# Stepwise changes to a minibinder against a Tessaracoccus HPt domain-containing protein

Target, an HPt domain-containing protein from Tessaracoccus: MSTVPVLDARVLGRLGDDLGDPVLLCTFVDRYADLLQSRIARVEHALAAHDLEDWHDAALSLRTSSAMAGAAALAELVSELQETVEENPLADVAWLCNDKLSSAILELKVLAEETNARLRAFVEGVTERTSRGQSPWSPA

Starting binder: NKKKKKKEVVLLFILQDAGPVVDIDDDEDVDEVLDDALEKIKDLKNPSSFPRISGKLAAKLAEKYFAQ

All structures and binding outcomes described here are computed predictions, and none is a measurement.

## Step 1: L15Q

L15Q is computed to be favorable and becomes the running best. The binder's loop residue Leu15 lies against target Phe28, Arg31 and Tyr32, with a backbone hydrogen bond to Arg31, whereas the polar Gln15 only grazes target Arg31 and Leu35. The binder repositions: its Lys3 meets target Asp18 and Leu19, and its Lys6 meets Asp18, while its Lys7, Glu8 and Leu11 each give up a contact. The benefit may come from this rearrangement, since the weaker local contacts do not explain it.

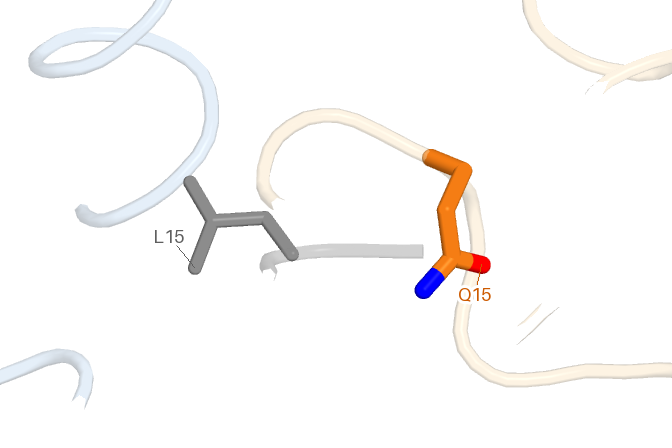
L15Q, with the old binder overlaid on the new pose and no target residue near enough to draw; close-ups show old side chains in gray, new ones in orange and target residues in blue. These views use one predicted model apiece and draw its polar contacts as dashes; the text goes by what most predictions agree on, which may be fewer bonds.

## Step 2: A62Y

A62Y is computed to be neutral and is not kept. In the binder's third helix, Ala62 touches target Met68, and the larger tyrosine also reaches Thr64 and Ala67. Binder Val10 gains contact with Met68, while Lys3 leaves target Leu19. The ring fits, but its wider coverage brings no predicted advantage.

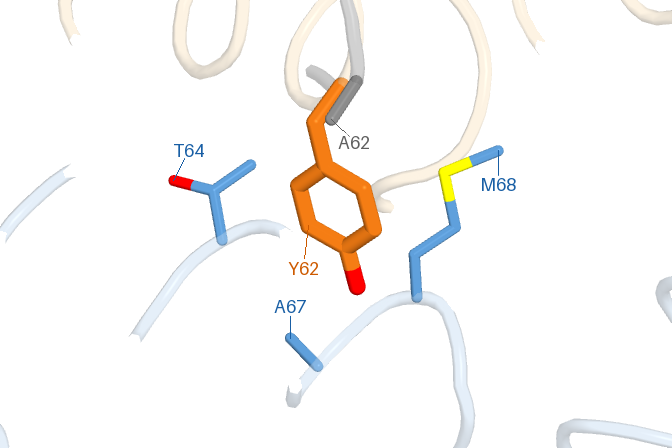
A62Y with target Thr64, Ala67 and Met68.

## Step 3: I14Y

The computed effect of I14Y is negligible, so the running best stands. Either residue, in the binder's first helix, rests against target Thr27, Phe28 and Arg31 and hydrogen-bonds to Arg31 through the backbone. An aromatic ring apparently serves here as well as a branched aliphatic group.

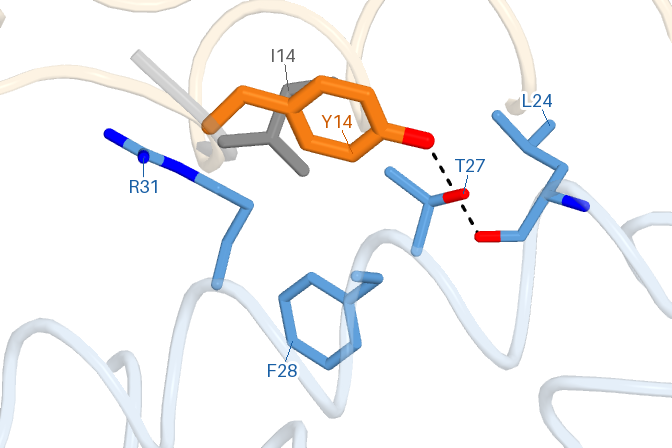
I14Y with target Leu24, Thr27, Phe28 and Arg31.

## Step 4: F50Y

F50Y is also computed to be neutral and is set aside. Neither residue at this binder loop position keeps a stable contact with the target, so the added hydroxyl has no evident partner there. Elsewhere, binder Ile14 loses target Thr27.

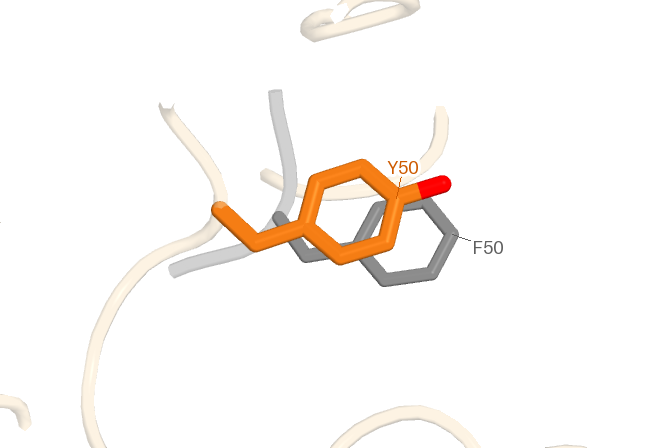
F50Y, with no target residue near enough to draw.

## Step 5: F66R

F66R is computed to be strongly unfavorable and is discarded. Phe66, in the binder's third helix, sits against the hydrophobic target residues Leu15, Leu19 and Met68, while arginine merely brushes Ala67. Binder Ala62 also loses target Met68, and Lys3 loses Leu19. A charged, flexible side chain probably cannot replace the ring on this nonpolar patch.

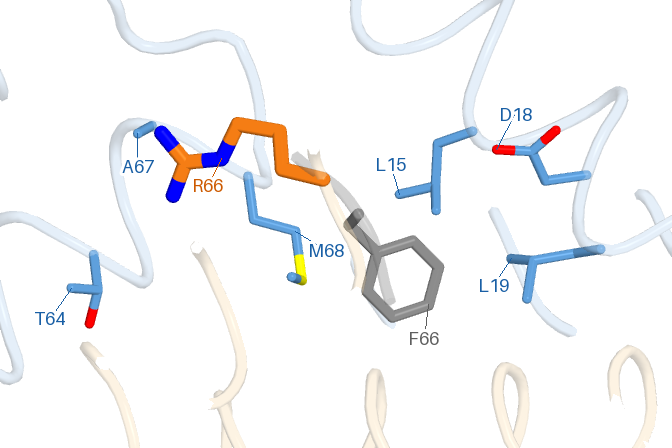
F66R with target Leu15, Asp18, Leu19, Thr64, Ala67 and Met68.

## Step 6: D17N/K56Y/A58E/F66L

Together, D17N/K56Y/A58E/F66L are computed to be highly unfavorable, leaving the running best in place. Neutralizing the binder's loop residue Asp17 removes its salt bridge to target Arg39, and Leu66 keeps target Met68 but not Leu15 or Leu19. In the binder's third helix, Tyr56 stays as peripheral as lysine, while Glu58 gains a salt bridge to target Arg39 and a hydrogen bond to Ser61. These gains seem insufficient to offset the losses, though no single change can be blamed.

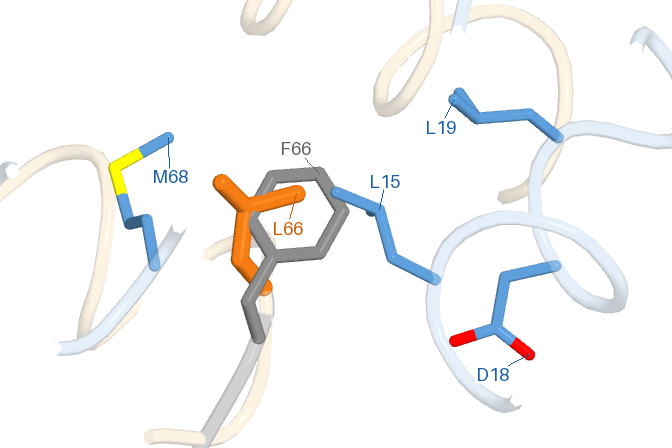
F66L with target Leu15, Asp18, Leu19 and Met68.

## Step 7: D17N/S54L/K56R/Q68L

D17N/S54L/K56R/Q68L is computed to be very unfavorable and is dropped. No reliable binding arrangement emerges, so the new contacts are unknown. In the running best, binder Asp17 pairs with target Arg39, Ser54 and Lys56 skim target Asp57, and the terminal Gln68 hydrogen-bonds to target Arg14. Lost polar interactions may contribute, but the changes cannot be separated.

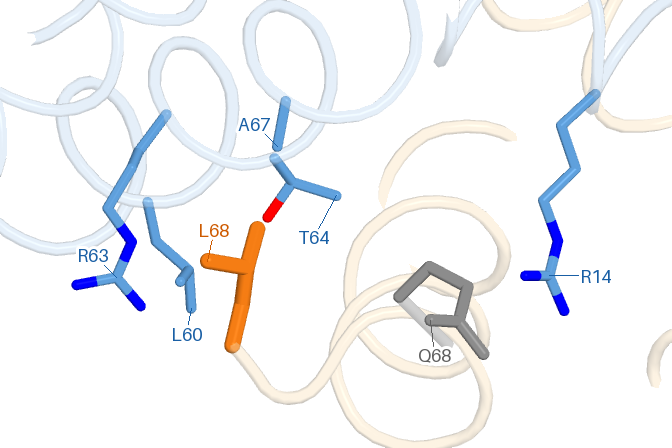
Q68L, overlaid on the earlier design's pose, with target Arg14, Leu60, Arg63, Thr64 and Ala67.

## Step 8: K6Y

K6Y is computed to be unfavorable and is not retained. Lys6, in the binder's first helix, forms a salt bridge with target Asp18. Tyrosine still touches that residue but offers no positive charge, which plausibly explains the cost. Binder Lys3 also loses Asp18, and Ile14 loses target Thr27.

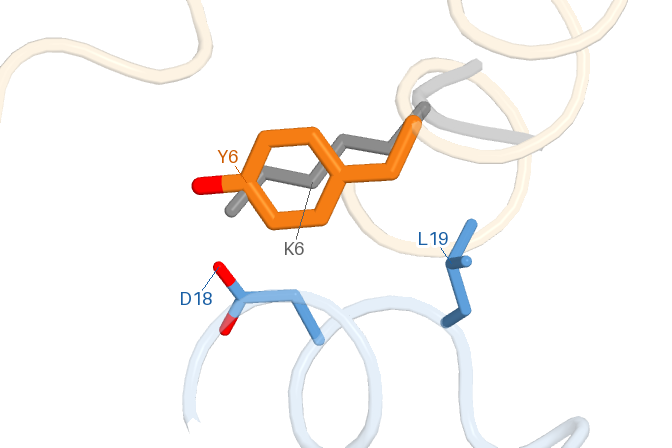
K6Y with target Asp18 and Leu19.

## Step 9: K7R/V10I/G55V/F66Y

The combination K7R/V10I/G55V/F66Y is computed to be sharply unfavorable and is abandoned. The variant cannot be placed on the target with confidence. Beforehand, binder Lys7 and Val10 lie against target Leu19 and Leu24, Gly55 makes a backbone hydrogen bond to target Asp57, and Phe66 covers its nonpolar patch. Valine could crowd the close approach at Gly55, or the tyrosine hydroxyl could suit that patch poorly, but neither is tested alone.

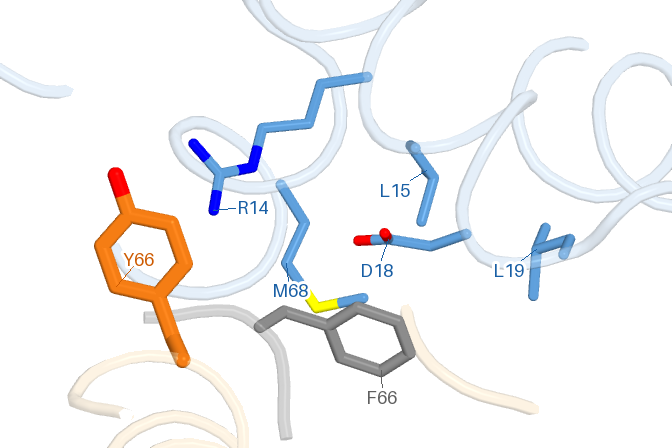
F66Y, overlaid on the earlier design's pose, with target Arg14, Leu15, Asp18, Leu19 and Met68.

## Step 10: K3R

K3R makes no appreciable computed difference and is not carried forward. Near the start of the binder's first helix, Lys3 touches target Asp18 and Leu19. Arginine keeps Leu19 and hydrogen-bonds to the backbone of target Asp17 and Asp18. Such bonds, probably exposed to competing water, may add little.

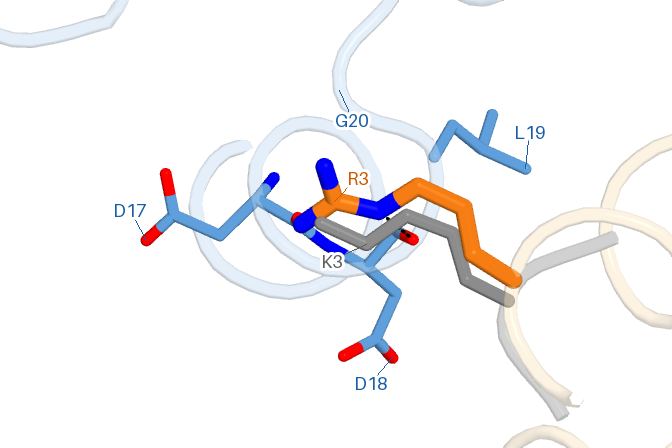
K3R with target Asp17, Asp18, Leu19 and Gly20.

## Step 11: S54I

On its own, S54I is computed to be strongly unfavorable, and the running best is unchanged. The binder's loop residue Ser54 only skims target Asp57, yet with isoleucine no dependable binding arrangement is found. So light a contact does not explain the result. A larger side chain may crowd the target or distort the loop just before Gly55.

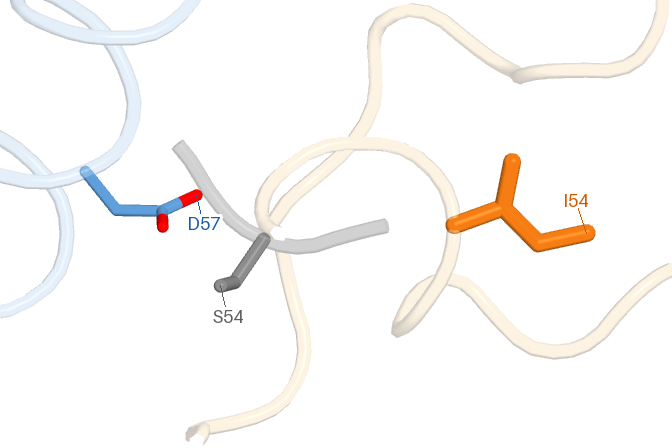
S54I, overlaid on the earlier design's pose, with target Asp57.

## Step 12: K4E/I14Y/A18E/A62Y

K4E/I14Y/A18E/A62Y is computed to be favorable and becomes the running best. The binder moves, and its Tyr14 now touches target Met68 and makes a backbone hydrogen bond to Arg39, whereas Ile14 faced Thr27, Phe28 and Arg31. Binder Tyr62 spans target Thr64, Ala67 and Met68. Both glutamates replace residues without stable contacts: binder Glu4 grazes target Asp18, and Glu18, in a loop, finds no partner.

Binder Lys7 takes over from Lys3 and Lys6 at target Asp18, forming a salt bridge, while Glu8 regains target Leu24 and Leu11 regains Leu19. Each tyrosine is neutral alone, so the benefit may arise from their combination, from the glutamates, or from both.

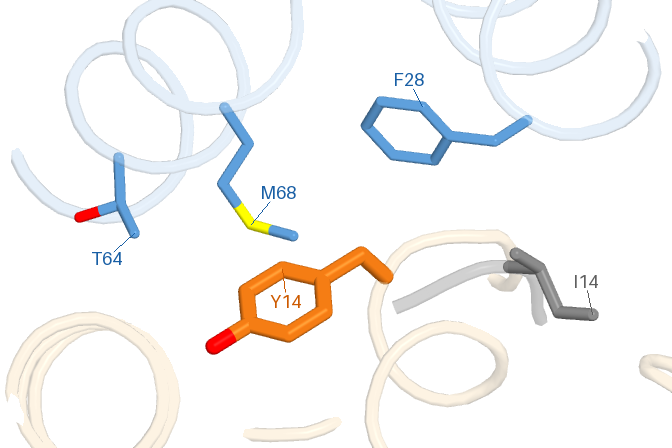
I14Y, with the old binder overlaid on the new pose, beside target Phe28, Thr64 and Met68.

## Step 13: Y62E

Y62E is computed to be neutral, and tyrosine stays. Glutamate keeps target Thr64 and Met68 but loses Ala67, while binder Gln68 gains a hydrogen bond to target Arg14. With alanine, tyrosine and glutamate all accommodated, this position appears permissive.

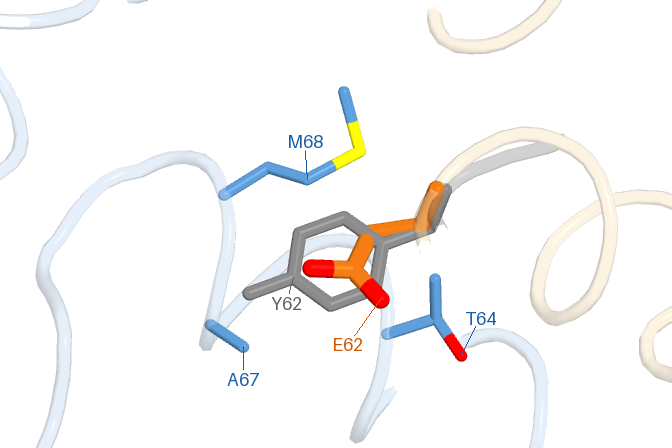
Y62E with target Thr64, Ala67 and Met68.

## Step 14: S54E/K56R/A59N/F66L

S54E/K56R/A59N/F66L is computed to be highly unfavorable and is discarded. Its placement on the target is too uncertain to assign contacts. In the running best, binder Ser54 and Lys56 lie lightly against target Asp57, Ala59 in the third helix meets target Leu60, and Phe66 meets target Leu15 and Met68. Enlarging Ser54 and removing the Phe66 ring echo earlier costly changes, although the cause is not isolated.

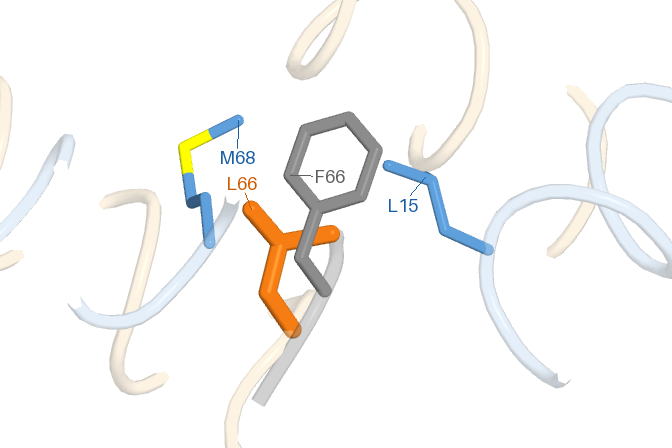
F66L with target Leu15 and Met68.

## Step 15: E8K/L11V/I53Q/K56Q

For E8K/L11V/I53Q/K56Q, the computed outcome is very unfavorable, and the running best holds. In the binder's first helix, Lys8 loses the contact of Glu8 with target Leu24, and the shorter Val11 only brushes Leu24, where Leu11 meets Leu19 and Phe28. Binder Gln53 and Gln56 graze target Ser61 and Leu60, respectively. As the binder shifts, its Lys6 replaces Lys7 in the salt bridge to target Asp18, Lys7 moves onto Leu19 and Leu24, and Gln15 leaves Phe28. Poorer coverage of target Phe28 may contribute.

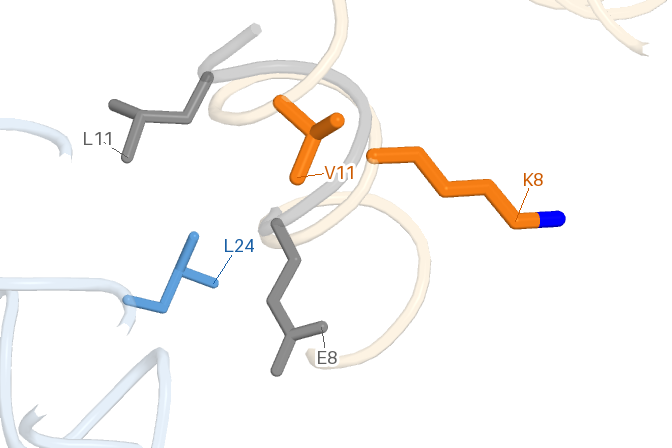
L11V and E8K, with the old binder overlaid on the new pose, beside target Leu24.

## Step 16: E4H/E8L/Q15Y/D17W

E4H/E8L/Q15Y/D17W is computed to be strongly unfavorable and is not adopted. Binder His4 and Leu8 hold no stable contacts, and Tyr15 just reaches target Arg39, giving up the interactions of Gln15 with Phe28 and Arg31. Binder Trp17 lies against target Ser38 and Arg42 but lacks the aspartate's salt bridge to Arg39. In the displaced binder, Tyr14 trades its hydrogen bond with target Arg39 for contact with Arg31, Lys7 loses its salt bridge, and Leu11 leaves target Leu19. The added bulk seemingly cannot make up for these losses.

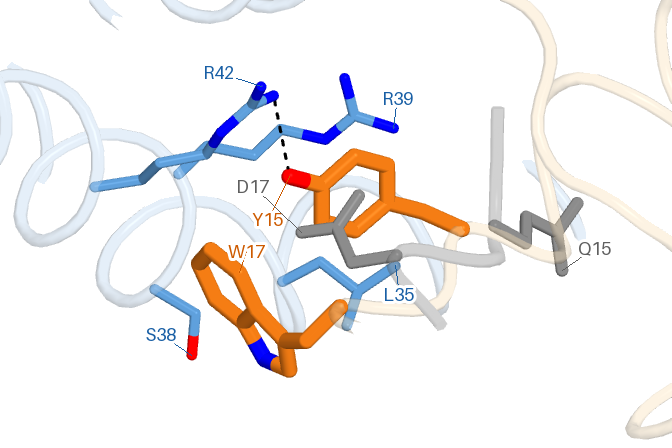
Q15Y and D17W, with the old binder overlaid on the new pose, beside target Leu35, Ser38, Arg39 and Arg42.

## Final design: K4E/I14Y/L15Q/A18E/A62Y

The best design overall combines steps 1 and 12. It is computed to be far more favorable than the starting binder, and its interface is predicted with confidence.

Final binder: NKKEKKKEVVLLFYQQDEGPVVDIDDDEDVDEVLDDALEKIKDLKNPSSFPRISGKLAAKLYEKYFAQ

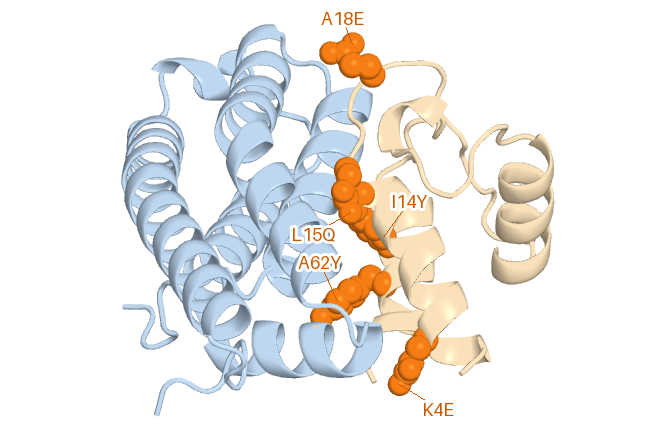
The final complex, with the target in pale blue, the binder in pale orange and side chains that differ from the start as orange spheres.

## What the predictions favor against this target

The predictions favor nonpolar coverage of the target's hydrophobic surface, with binder Phe66 on Leu15 and Met68, Leu11 on Leu19 and Phe28, and Ala59 on Leu60. They also favor complementary charges: a first-helix lysine (Lys7 in the final design) for target Asp18, and binder Asp17 for target Arg39, although Asp17 is never changed alone. Backbone hydrogen bonds link binder Tyr14 to target Arg39, Gln15 to Arg31, and Gly55 to Asp57 and Ser61. Glutamine is preferred to leucine at binder position 15, while positions 3, 14, 50 and 62 tolerate the single substitutions tried.

The clearest things to avoid are arginine in place of Phe66, a bulky residue such as isoleucine in place of Ser54, and loss of the lysine paired with target Asp18. Binder Arg52 remains close to the like-charged target Arg42, a possible repulsion that no step tests.